User: The target is the desulfoferrodoxin homolog from Methanothermobacter thermautotrophicus: MTETNQIFRCNVCGNIVEVLNPGAGQLVCCNQPMELLVARRTDVGPEKHVPVVEETGTGIRVKVGEVPHPMEENHHIQWIEVIAGDMVYRKDLNPGDNPEAEFPVEMASDFMVRIYCNIHGLWY

The starting design is an 83-residue minibinder: GKFRFKSAENQFLFFMQRLRNAKKKVDPENKKKIEKLMKQLDDIYDKYPGDPEKKEKFRKELYDLYDKFVKDNPDIEYLRRLQ

Computed backbone of the complex, before any changes:
């Protein structure tokens, strides 16, 4: 069974999917179950993965992380995602970009942030 | 206020991120209280990972604990604005 916004990855081919509508079935890719990615919830790893949120004049800025994460071809933040009520915002990032993005989301509103590192997975 | 996250996991992540931000804005005594709540929420989350049939019980347990904390600590103004 799945839940909305769960992220699954195929460890054979690298396909990544986000669930829009939850279902009773099992997600399969390359003849095996896809891995449910669980966001890391501790600062055990480098200070470069936990997102930091700042208020701007027009919304928020999400930075990854307190120390900027590398943005190299083989090791970078692939996207920053903000889930706010009935809206999901995603900013795709490329090697060479700064590991940050701005979103039109009020700092005082209800939102949560996730980021994906192509090496170290999903973080909050 | 009502929390508008469709999944129990997103509800948990929202609470944890809010508490993390509040922790940066308070005195050391309130910082310790927030850290204790974060540990309690984490322990609840570990008991019910990925079980859709227990989703509403899990959400209620998280919400009741968070809501009680906010009500018991009115001096932490950042958390009050979320209601």
């Amino acid at each position: 069974m799945t839940e909305t916004n769960q992220i699954f990855r195929c460890n054979v081919c690298g396909n990544i999917v986000e669930v829009l509508n939850p279902g009773a079935g099992q997600l399969v890719c390359c003849n095996q179950p896809m891995e449910l990615l669980v966001a890391r919830r501790t600062d055990v790893g480098p200070e470069k993965h936990v997102p930091v949120v700042e208020e701007t004049g027009t919304g928020i800025r999400v930075k990854v992380g307190e120390v900027p994460h590398p943005m190299e071809e083989n090791h970078h933040i692939q996207w920053i995602e903000v889930i706010a009520g009935d809206m999901v915002y995603r900013k795709d990032l490329n090697p060479g970009d700064n590991p940050e993005a701005e979103f039109p989301v009020e700092m005082a509103s209800d939102f949560m942030v996730r980021i994906y590192c192509n090496i170290h997975g999903l973080w909050y | 206020g009502k929390f508008r996250f469709k999944s129990a996991e997103n509800q948990f992540l929202f609470f944890m991120q809010r508490l993390r931000n509040a922790k940066k804005k308070v005195d050391p005594e309130n910082k310790k209280k927030i850290e204790k709540l974060m540990k309690q929420l984490d322990d609840i989350y570990d008991k019910y990972p990925g079980d859709p049939e227990k989703k509403e019980k899990f959400r209620k347990e998280l919400y009741d604990l968070y809501d009680k904390f906010v009500k018991d600590n009115p001096d932490i103004e950042y958390l009050r604005r979320l209601q």

How does it sit?

Model: Every structure and outcome here is computed, with nothing measured. On the binder's first helix, L13, F14, M16 and Q17 cover target residues D110 to R114 and Y124. From the second helix, D42 and D46 form salt bridges with target R41.

User: What does the binder edit D42→Q do?

Model: The mutant is a poorer predicted binder. Glutamine lacks the charge that pairs D42 with target R41, but no reliable pose emerges to show its contacts.

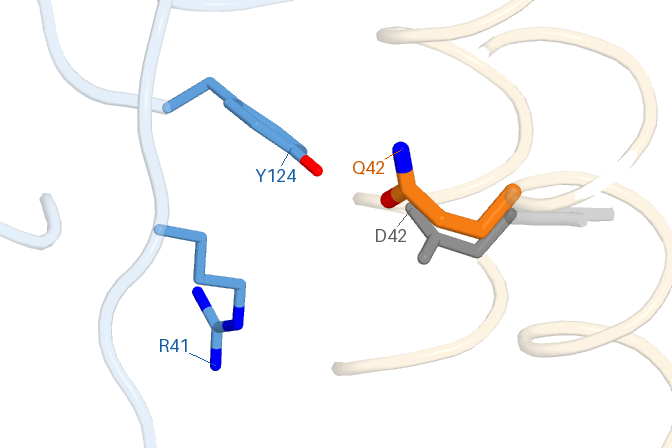
D42→Q beside target R41 and Y124, with the old side chain gray, the new one orange and target residues blue. Throughout, dashed lines are the polar contacts of just the one model drawn; the discussion ignores those that don't recur across predictions.

User: And D46→N?

Model: The prediction hardly changes. The salt bridge from this position to target R41 disappears, so it seems dispensable, though new contacts, including binder F3 with target D110, may compensate.

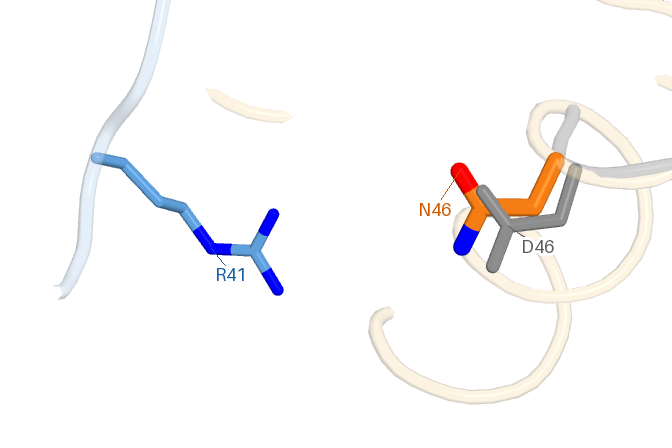
D46→N with target R41.

User: What about D42→Y?

Model: Predicted binding stays about level. Tyrosine rests against target R41, and the D42 and D46 salt bridges go. An aromatic ring can interact favorably with arginine, which may offset the loss.

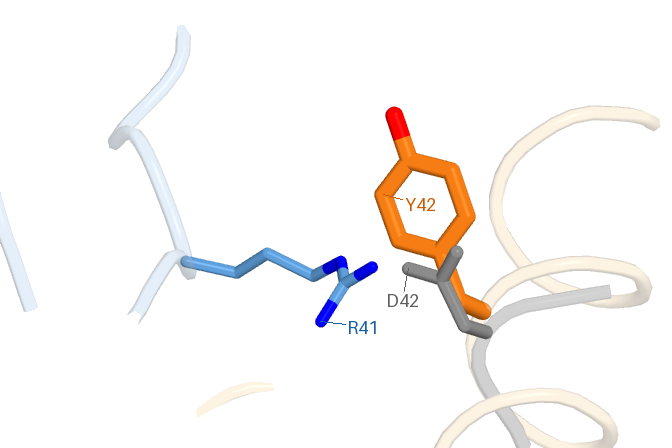
D42→Y beside target R41.

User: And D42→L?

Model: The modelled interface deteriorates. Leucine also touches target R41, with the same bridges lost, but has neither charge nor a ring, so nonpolar contact alone appears insufficient.

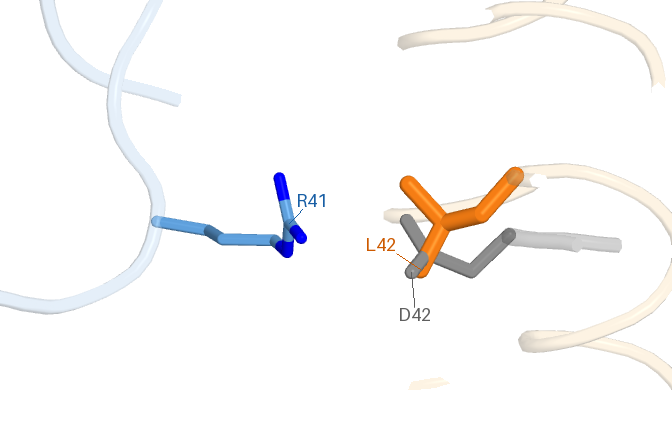
D42→L with target R41.

User: How does F12→Y fare?

Model: It is expected to hurt. Phenylalanine lies against target R41, whereas tyrosine only grazes target Y124, and binder D46 loses its bridge. The added hydroxyl may disturb the packing around the arginine.

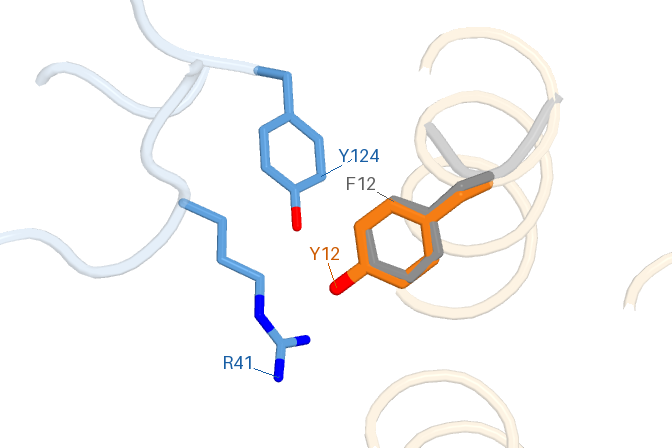
F12→Y with target R41 and Y124.

User: What if F14→N, D42→Y and Y45→E come together?

Model: That gives a poorer predicted binder, with no dependable pose. Removing the F14 ring from target D110 and F111 is a plausible cause, but the edits cannot be separated. The starting sequence remains the working design.

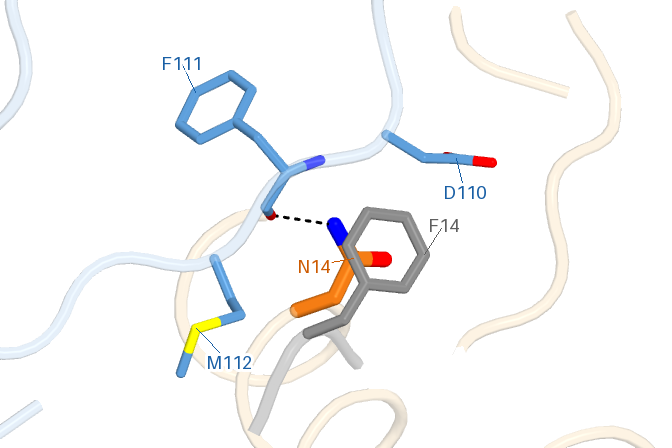
F14→N with target D110, F111 and M112.

User: What does D42→E do?

Model: The modelled interface improves slightly, and this becomes the working design. Glutamate keeps the salt bridge to target R41, although binder D46 loses its own. The longer side chain may place the charge more comfortably.

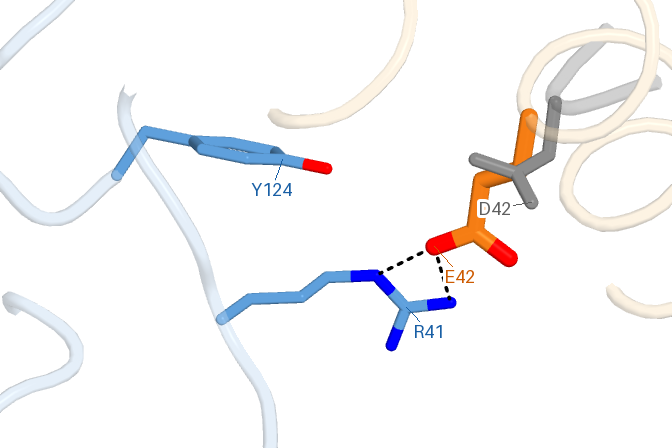
D42→E beside target R41 and Y124.

User: How about R20→K, K39→D and P52→A?

Model: Together they are expected to help, and all are carried forward. K20 keeps the hydrogen bond to the backbone of target Y124 without R20's close approach to the similarly charged target R41. D39 gains a salt bridge to R41 where lysine had no stable contact, and A52 touches target M1 as proline did. Better charge matching may explain the gain, though no edit is isolated.

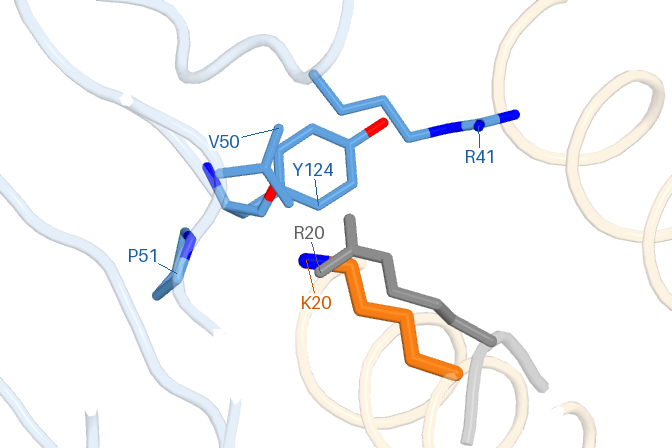
R20→K with target R41, V50, P51 and Y124.

User: And M38→E?

Model: Predicted binding is much the same, so methionine stays. Packing against target R41 becomes a salt bridge, while binder K20 moves from target Y124 to P51. With binder D39 and E42 already present, another acid may add little.

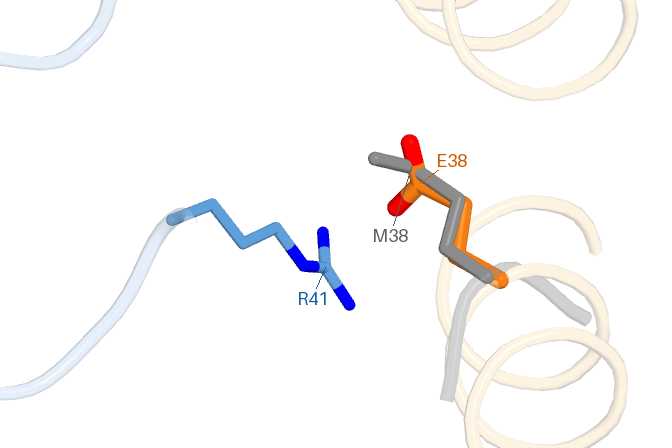
M38→E beside target R41.

User: What happens with Y45→R?

Model: This mutant is a better predicted binder and becomes the working design. Tyrosine leans on target V38, while arginine donates a hydrogen bond to the backbone of target A39. A long donor seems well suited to reaching this loop.

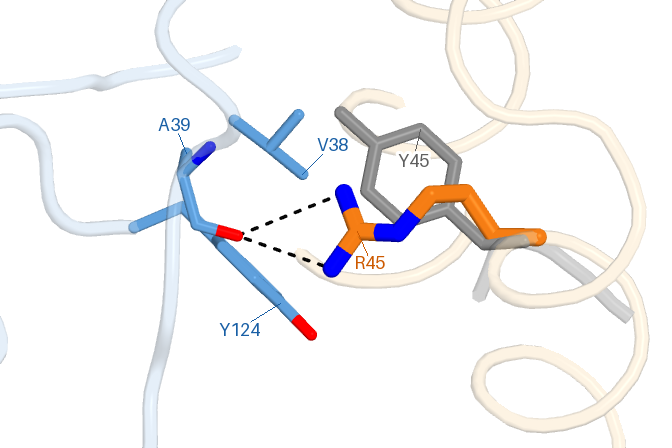
Y45→R with target V38, A39 and Y124.

User: And Q17→N?

Model: It is expected to hurt slightly. Glutamine contacts target F111 and M112. The shorter asparagine touches F111 and bonds to its backbone but gives up M112, and binder K20 leaves target Y124, so reach may matter.

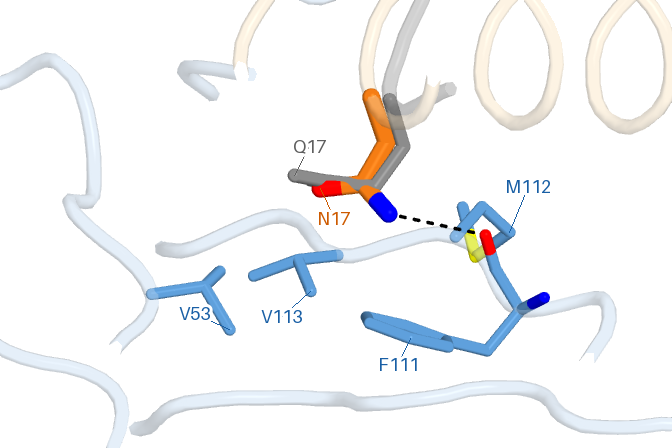
Q17→N with target V53, F111, M112 and V113.

User: What about M16→W, Q17→W and Q83→N?

Model: The modelled interface deteriorates sharply. W16 retains contact with target R41 and Y124, W17 spreads onto target P51, V53 and V113, and position 83 still makes no lasting contact. However, the pose shifts, and binder K20 and K24 lose their hydrogen bonds to the target backbone. The tryptophans together may be too bulky for the helix to sit as before.

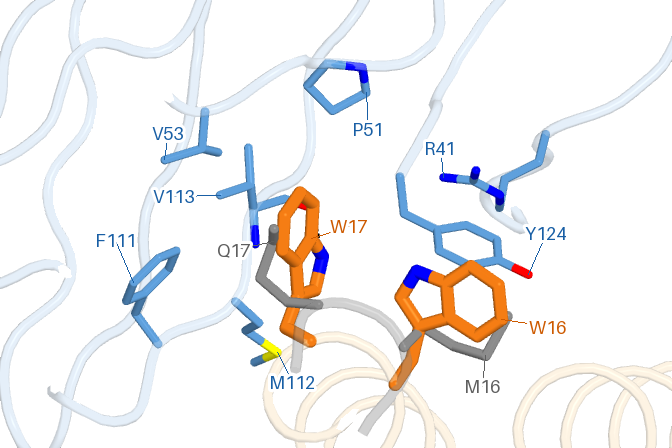
Q17→W and M16→W with target R41, P51, V53, F111, M112, V113 and Y124.

User: How does S7→K fare?

Model: It makes little predicted difference and is not kept. Lysine preserves the contact with target E3 and adds Q6, but its positive charge approaches target R114, perhaps cancelling any benefit.

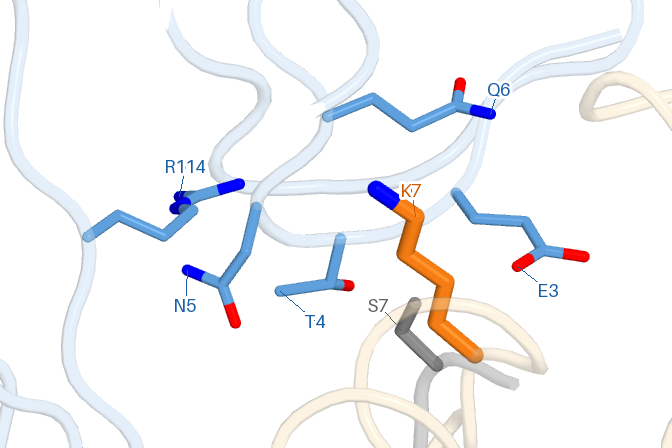
S7→K with target E3, T4, N5, Q6 and R114.

User: And F14→W, M38→W and G50→E?

Model: The combination is a poorer predicted binder. W14 still meets target D110 and F111, W38 touches target Y124 as well as R41, and E50 loses glycine's faint contacts. Binder M16 and K20 lose packing against R41 and Y124 respectively, which suggests crowding without identifying one edit as the cause.

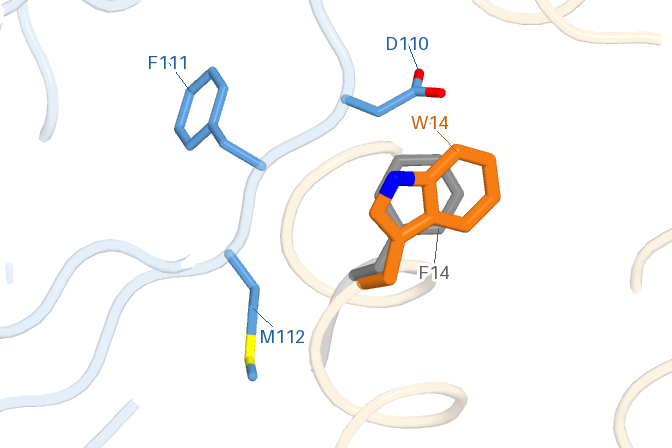
F14→W with target D110, F111 and M112.

User: What does K24→W do?

Model: The modelled interface holds about level, and lysine stays. Its hydrogen bond to the backbone of target V53 goes, and tryptophan finds no stable partner, so that bond seems inessential.

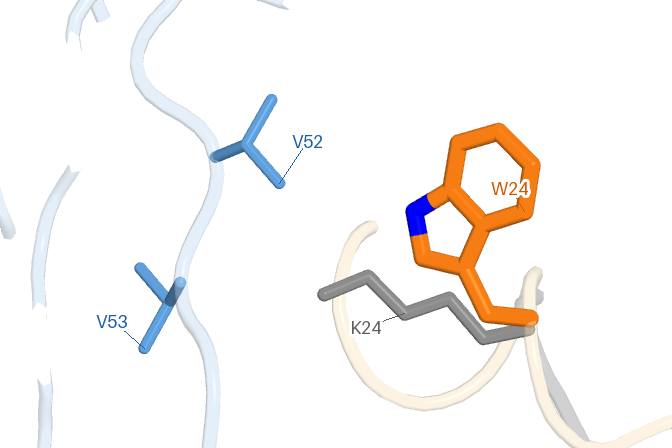
K24→W with target V52 and V53.

User: And R18→M?

Model: No real change in binding is expected, so the working design stands. Arginine only brushes target A108 and S109 here, and methionine makes no consistent contact, so there may be little to lose.

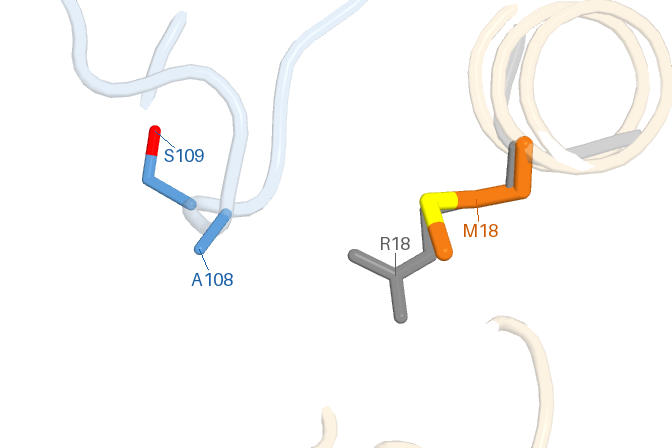
R18→M with target A108 and S109.

User: What about A8→P?

Model: The modelled interface improves, and the edit is kept. Alanine's backbone hydrogen bond to target E3 gives way to a faint touch, while binder K55 gains a salt bridge to E3. Proline often suits the start of a helix and may steady this one, but the contacts alone do not settle the cause.

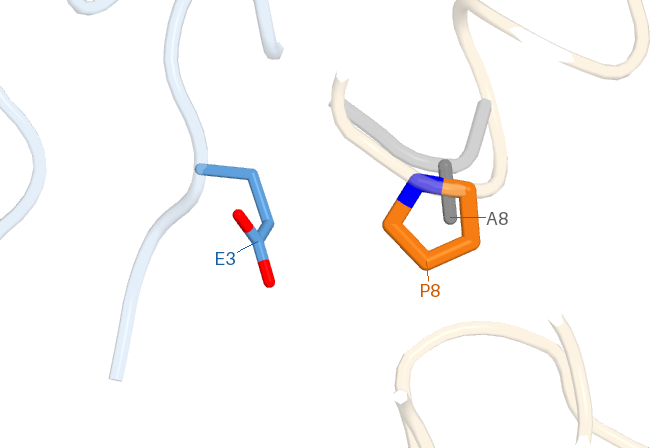
A8→P beside target E3.

User: Which design is best overall, and what does this target want?

Model: The best carries A8→P, R20→K, K39→D, D42→E, Y45→R and P52→A: GKFRFKSPENQFLFFMQRLKNAKKKVDPENKKKIEKLMDQLEDIRDKYPGDAEKKEKFRKELYDLYDKFVKDNPDIEYLRRLQ

It is a far better predicted binder than the start, with a confidently modelled interface.

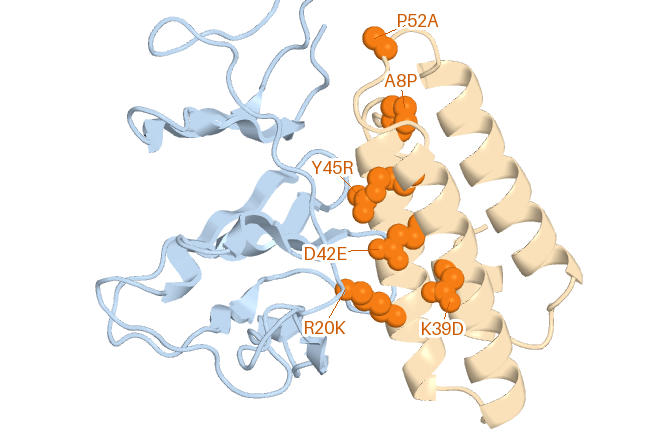
The final complex, with the target pale blue, the binder pale orange and side chains that differ from the start as orange spheres.

The predictions favor a nonpolar face on the first helix, with binder F12, L13, F14 and M16 against the target surface around F111, M112 and Y124. Beside them, glutamine suits position 17, and K20 reaches the backbone of target Y124.

On the second helix, they favor acids at 39 and 42 facing target R41, and arginine at 45 bonding to the backbone of target A39. Near target E3, they favor proline at binder position 8, with K55 supplying a salt bridge. Binder positions 7, 18, 24 and 46 tolerate the substitutions tried.

They disfavor glutamine or leucine at 42, tyrosine at 12 and, mildly, asparagine at 17. Combinations that strip the ring from 14, or put tryptophans at 16 and 17 or at 14 and 38, are also expected to hurt.